# Shaping a minibinder against 3-oxoacyl-ACP synthase

The target is 3-oxoacyl-ACP synthase from Enterobacteriaceae, possibly a single domain of it: MADAGSVIPSEPSVRRQPRPAFSVPYAAPESKTQCGLVAICEALLGIDGLGIDDNFFEAGGHSLMLGMLLAQVQERFAVTLSFFDVMEDASVRALAQLVEQEQQDDGGAALAVLVNDMINE

The starting design is a minibinder of 94 residues: GPKDFLINDEERKEFFARLRELRASAPKSERIEHMIDFAERLYRDFDENADHLLDYGLSEETVRDVVEFFLGNFEASLDVLRAFLERLKREEAA

Predicted complex (target, then binder):
């Protein structure tokens, strides 16, 4: 049973925190992919009202949560993101773009492209 | 504390700051080596501390699945980085 849907905390009524004060304005999710990713991130971070331009790590994310996030993305969207995808831009907006792109493309080359871009920038 | 090992936003920012410095001053192979070093740190930190996932209320089965997934994802990333490094070293030696 490799269902990553169970990486959410076992208590559905876990005390959620309000959205922290970030330097970026709140931006509501607009697509089904963005809504799904917001729900995943809110559950992992223990917060409500996460905006799509908020950074996962600024919201309290760390390397163990990264593992849960990547597993949940694979389970929910059938997309394998590398940890470098999340480390560079950890906003739901950026992740949703990658998820939607990988659903259209051959995902096997995505990591090689990302690494090449990071090297050449 | 038991969470001091975890890569957070400050360490993420430090990684990219160093990468930018290397882009300005060093061969591409050193940039890849910096990425490999960071990736190996993430692998070690996650592997050594994954039992803390139980603190989030996950079952042992779920923890095992997440660990297998993350380490596999990580090993694939290292394979790509090492292949790029090997190619770049050949080009720089020419």

The site is largely helical and hydrophobic. It takes in target residues H62 to Q74, a patch formed by F83, F84 and M87, and a C-terminal stretch bearing L111, V115, M118 and I119. The binder covers this surface with three helices and an N-terminal loop.

Every structure and outcome here reflects a computer model's reading of the interface, and none comes from an experiment. Each step makes one substitution in the parent, the best design so far, and compares the variant with it.

## The helix faces and the N-terminal loop

Step 1 makes I32A in helix 2, where the isoleucine rests against target I119. The variant ranks better and becomes the parent. A32 only grazes I119, and binder D9 loses contact with target E58. The smaller side chain may let the helix settle more comfortably, although the contacts show no clear gain.

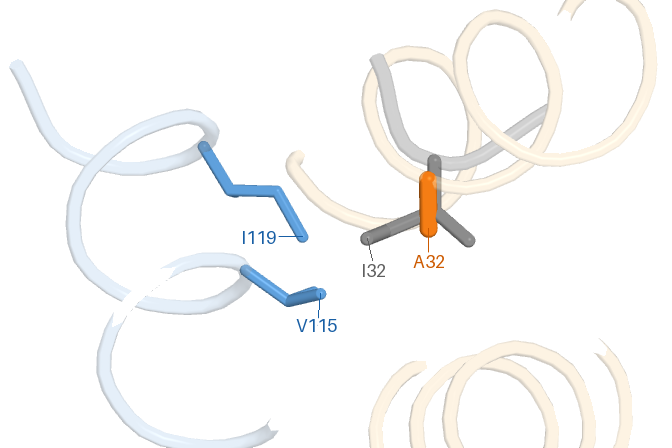
I32A is shown with the old side chain in gray, the new one in orange, and target V115 and I119 in blue. Only one of the repeated predictions is pictured each time, with dashes for its possible hydrogen bonds; a bond that most other predictions lack is treated as absent in the text.

In helix 3, S77 lies against target F83. Step 2, S77V, exchanges its hydroxyl-bearing side chain for a branched hydrocarbon. This variant is predicted to bind far worse, and it cannot be placed reliably on the target. The position plausibly has too little room for valine, or depends on the hydroxyl.

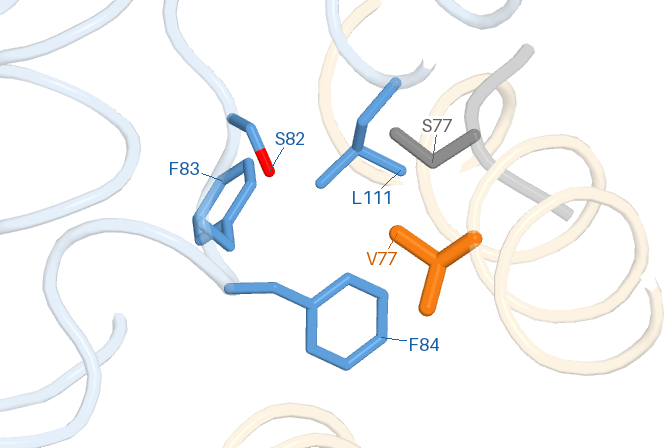
S77V is shown with target S82, F83, F84 and L111.

Step 3, D9Y, puts an aromatic ring in helix 1, where the aspartate touches target F57. The design ranks worse. Y9 reaches both F57 and E58 of the target, while binder R23 loses its hydrogen bond to the backbone of target E121. Aspartate often stabilizes the start of a helix, which may matter more here than added surface.

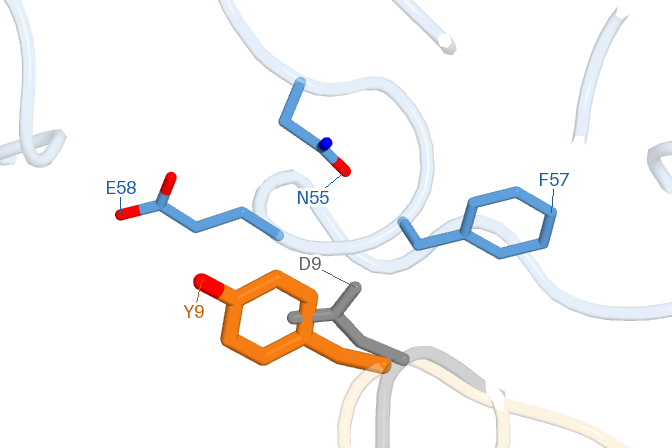
D9Y appears beside target N55, F57 and E58.

Binder F74, in helix 3, meets the ring of target F83, and step 4 tests F74E. The substitution is predicted to be strongly deleterious, with no dependable model of the complex. A likely cause is the cost of stripping water from a carboxylate and burying it against a nonpolar ring.

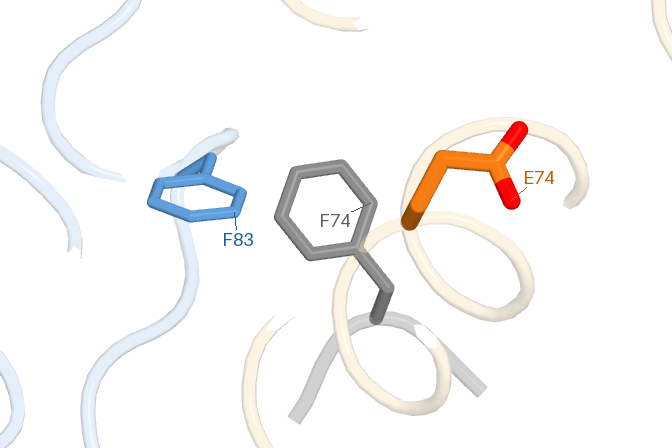
F74E is shown with target F83.

Step 5 makes I7F in the N-terminal loop, where the backbone of I7 hydrogen-bonds to target S63. The result ranks far worse. F7 finds no stable partner, and binder D9 and F16 part from target F57 and M87, respectively. Binder F46 trades target G67 for S63. The ring probably cannot fit where isoleucine does, so a side-chain change ends up breaking a backbone pairing.

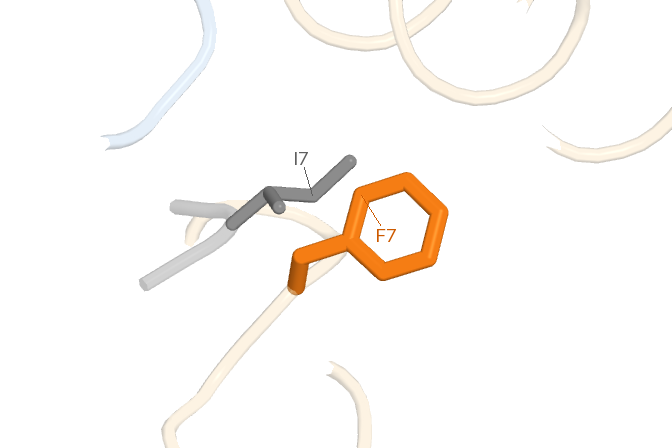
I7F is shown with the old binder laid onto the new pose, and no target residue is near enough to draw.

In step 6, F46R replaces a helix 2 phenylalanine that lies across target L64 and G67. Predicted binding is far worse, and the binder's placement becomes uncertain. Glycine leaves a shallow hollow on a helix surface that a flat ring can cover, and a flexible, charged arginine presumably fills it poorly. The parent still carries I32A alone.

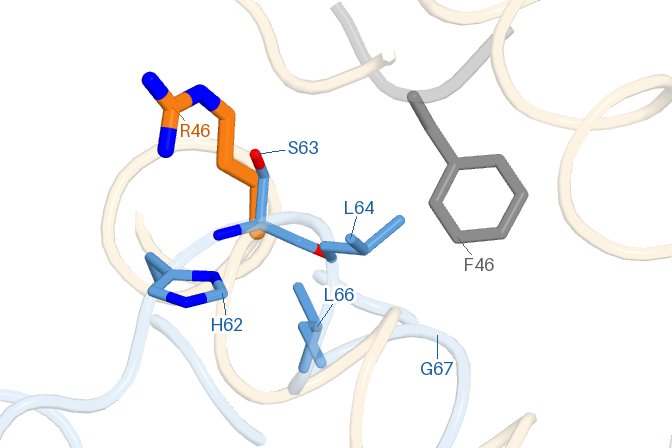
F46R, laid onto the earlier design's pose, is shown with target H62, S63, L64, L66 and G67.

## The flanks of the hydrophobic surface

Step 7 makes F69M in helix 3, where the ring spans target L70, A71 and Q74. The variant ranks worse. M69 keeps L70 and A71 but no longer reaches Q74. Farther off, binder R12 loses its hydrogen bond to target M87, and binder F15 and K28 lose their packing with target F84 and I119. Methionine preserves hydrophobicity, so the missing property seems to be the breadth and rigidity of the ring.

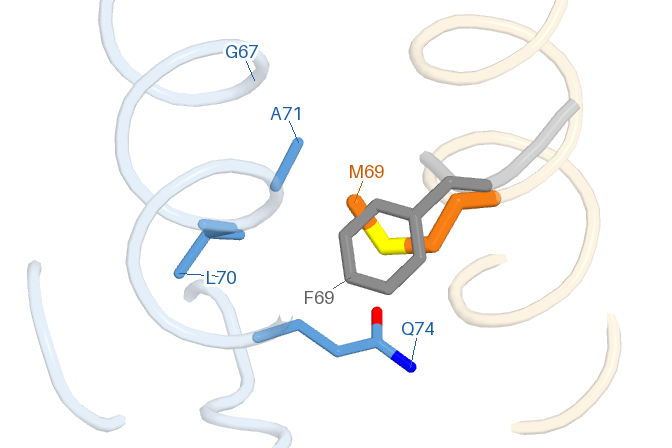
F69M is drawn with target G67, L70, A71 and Q74.

Near the binder's N-terminus, loop residue K3 leans on target H62. Step 8 shortens it with K3S, a substitution predicted to be neutral. S3 makes no lasting contact, and the hydrogen bond from binder R23 to target E121 disappears. Neither interaction appears to count for much, which suggests that losing that bond does not explain step 3. The parent is kept.

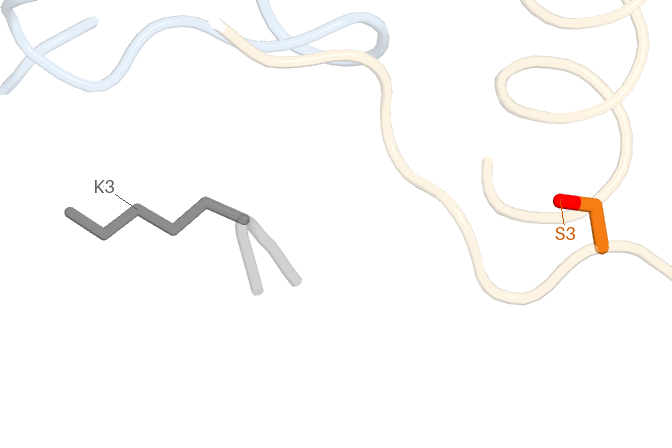
K3S is shown with the old binder laid onto the new pose, with no target residue close enough to appear.

Step 9, L81M, alters a helix 3 leucine that sits against target F84 and V115. Variant and parent rank about the same, so leucine stays. M81 holds both partners and extends to target L111, while binder R23 again loses its bond to target E121. This spot apparently accepts either of two similarly sized nonpolar side chains.

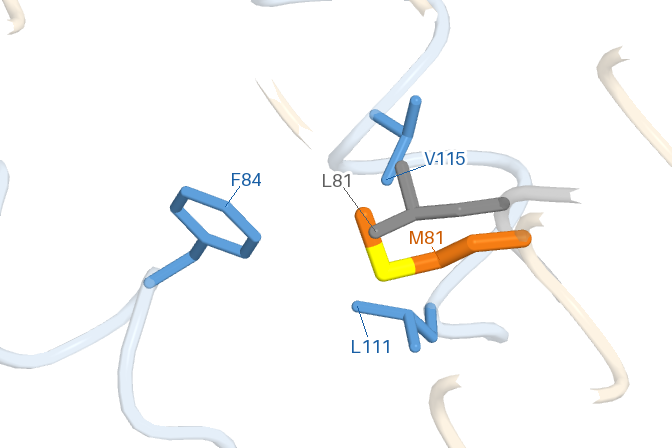
L81M appears among target F84, L111 and V115.

Helix 1 presents L19 to target M118, and step 10 enlarges it with L19F. The design is predicted to bind worse. F19 touches target M118 and I119, and binder K28 gains packing with target N120. However, binder R23 loses a hydrogen bond to the backbone of target M118, and binder R31 and F46 lose packing with target I119 and G67. The ring may win its extra contact by pushing other residues out of position.

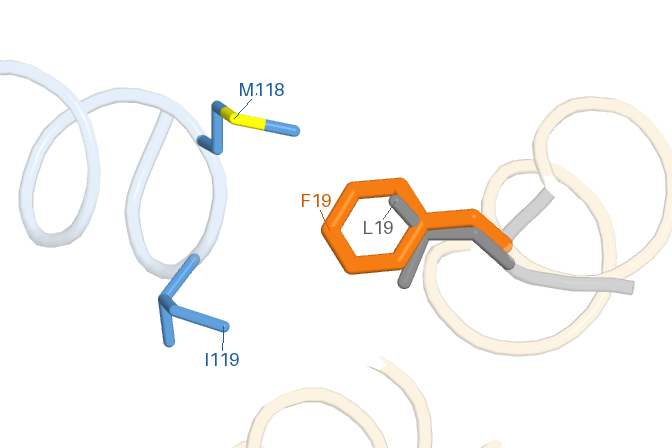
L19F is shown beside target M118 and I119.

## The first turns of helices 1 and 3

Step 11 makes T62H early in helix 3, where the parent's threonine just brushes target S6 and V7. The ranking is essentially unchanged, and the substitution is not carried forward. The histidine keeps only a faint contact with target S6, consistent with an exposed position that has room for a larger polar group.

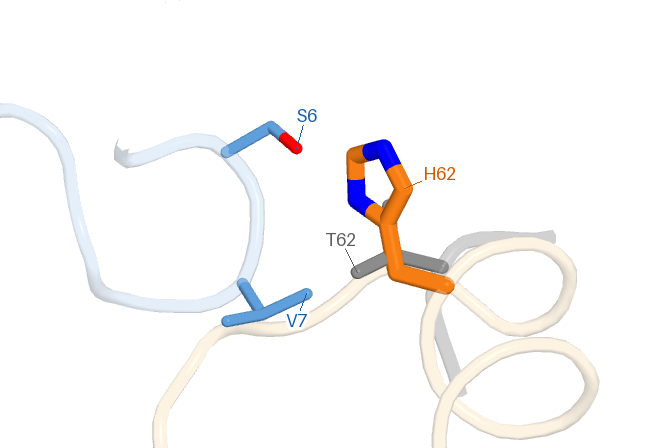
T62H is drawn near target S6 and V7.

In helix 1, R12 lies along target F57 and M87 and hydrogen-bonds to the M87 backbone. Step 12 introduces R12P, which is predicted to be deleterious. P12 retains only F57. Binder I7 loses a hydrogen bond to target S63, binder F15 shifts from target F84 to M87, and binder F16 leaves target M118, although binder F69 gains target T80. Proline lacks arginine's reach and hydrogen-bond donors, and it may also distort the helix next to the loop.

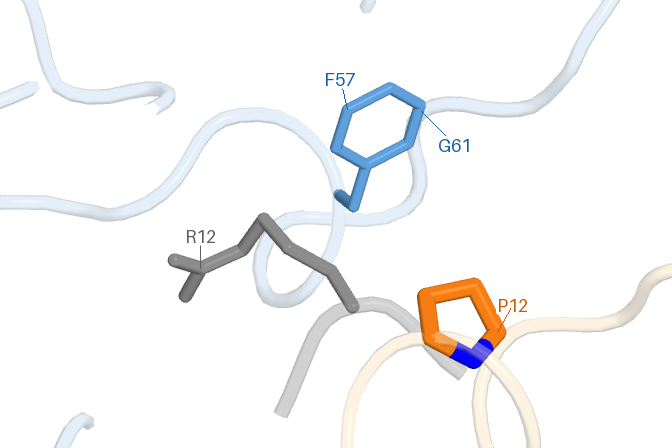
R12P is shown with target F57 and G61, with the old binder laid onto the new pose.

Step 13 returns to T62, with its light contact to target S6 and V7, and makes T62E. This variant ranks better, so the parent becomes I32A/T62E. E62 merely skims target D3 and S6, and binder F74 slips out of close contact with target F83. These contacts do not explain the gain, especially as D3 is also acidic. Glutamate may simply suit the start of a helix better than threonine or histidine does.

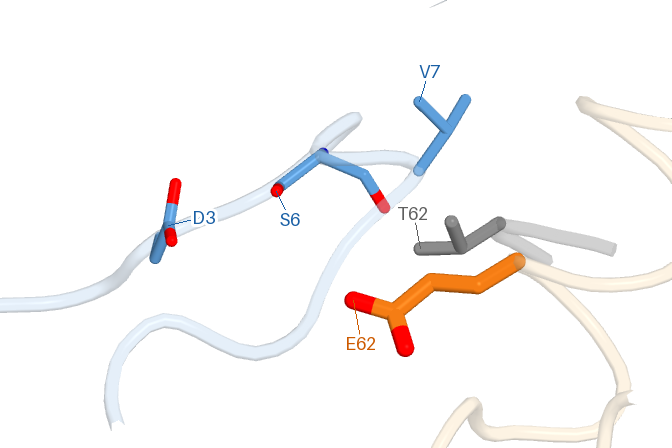
T62E appears near target D3, S6 and V7.

## The body of helix 3 and the loop at the rim

Step 14 makes F74V in helix 3, where the parent's ring now only grazes target F83. The variant is predicted to bind far better, and I32A/T62E/F74V becomes the parent. V74 nestles against F83. Binder F5 gains target L64, and binder F15 gains target M87 and M118, while binder L42 gives up target S63. A compact side chain probably lets the surfaces close together. Taken with F74E, this suggests that the position needs a nonpolar residue of modest size.

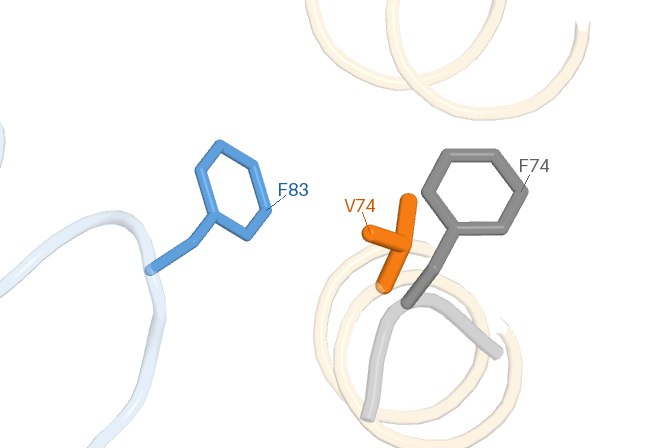
F74V is shown with target F83.

The binder's own F84, late in helix 3, contacts target N116 and I119. Step 15, F84E, is predicted to be neutral and leaves the parent in place. E84 keeps only a tenuous hold on the same residues. The contrast with F74E probably reflects burial, since a carboxylate at the edge of an interface can remain in water.

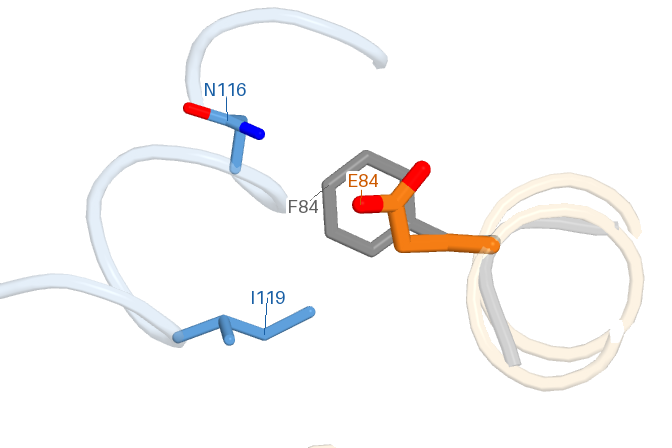
Binder F84E is drawn with target N116 and I119.

Step 16 makes L6P in the N-terminal loop, where leucine touches target H62 and L64. The variant ranks about level with the parent and is not kept. P6 has no persistent contact, but binder F5 picks up target H62. Binder L58 also gains target V7, and binder F15 loses target M87. The neighboring F5 may compensate for the missing leucine.

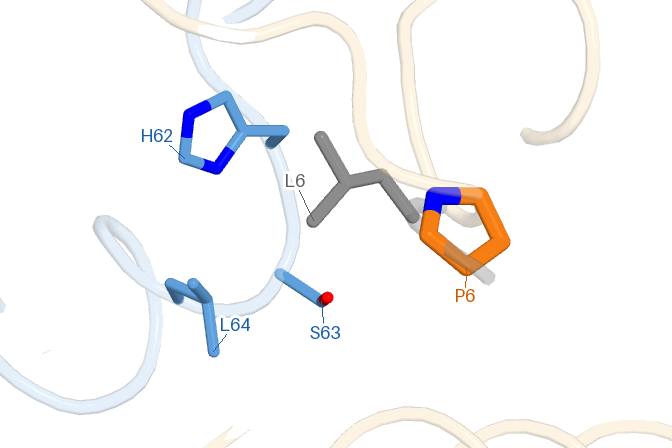
L6P appears with target H62, S63 and L64.

In step 17, A76W places a large ring in helix 3, where alanine scarcely reaches target L111. Predicted binding is about the same, and the parent stands. W76 spreads over target T80, S82 and L111. There seems to be room for it, but the new contacts bring no evident advantage.

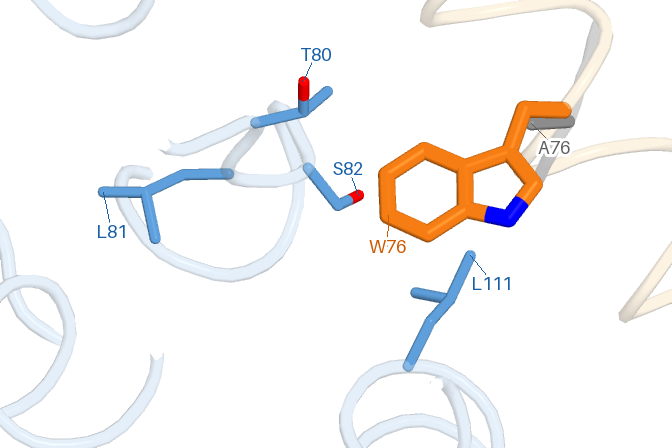
A76W is shown with target T80, L81, S82 and L111.

## The interface as a whole

The best design overall is I32A/T62E/F74V, which ranks far better than the start and has a confidently predicted interface.

Its sequence is: GPKDFLINDEERKEFFARLRELRASAPKSERAEHMIDFAERLYRDFDENADHLLDYGLSEEEVRDVVEFFLGNVEASLDVLRAFLERLKREEAA

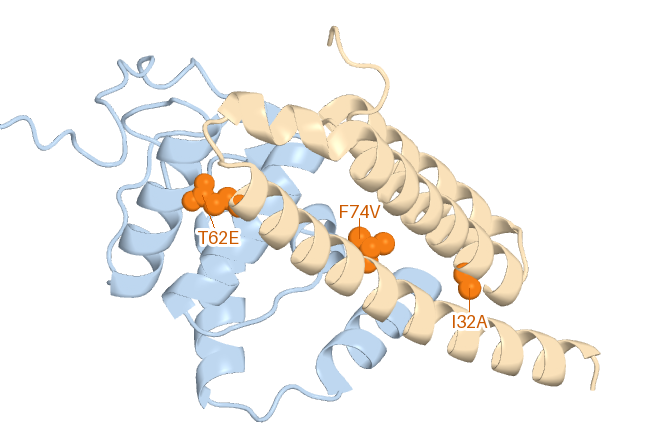
The final complex shows the target in pale blue and the binder in pale orange, with the side chains changed by I32A/T62E/F74V as orange spheres.

The predictions favor a closely fitted, mostly nonpolar center around target F83. Binder position 74 does best with compact valine and poorly with glutamate. Position 77 prefers serine to valine, and in the final model S77 hydrogen-bonds to target S82. Restraint also suits the surface at target M118 and I119, where alanine outranks isoleucine at binder position 32 and leucine outranks phenylalanine at position 19.

Along the target helix that includes L64 to Q74, the predictions favor aromatic rings at binder positions 46 and 69. They also favor keeping binder I7, whose backbone pairs with target S63, along with D9 and R12 in helix 1, the latter bonding to the backbone of target M87. Glutamate is the best residue tried at binder position 62, despite making little contact. Binder positions 3, 6, 76, 81 and 84 each tolerate the substitution tested.

The changes to avoid, according to these predictions, are charge at binder positions 46 and 74, proline at 12, and extra bulk at 7, 9, 19 or 77. Against this target, a side chain that lets its neighbors settle tends to rank better than one that simply touches more surface.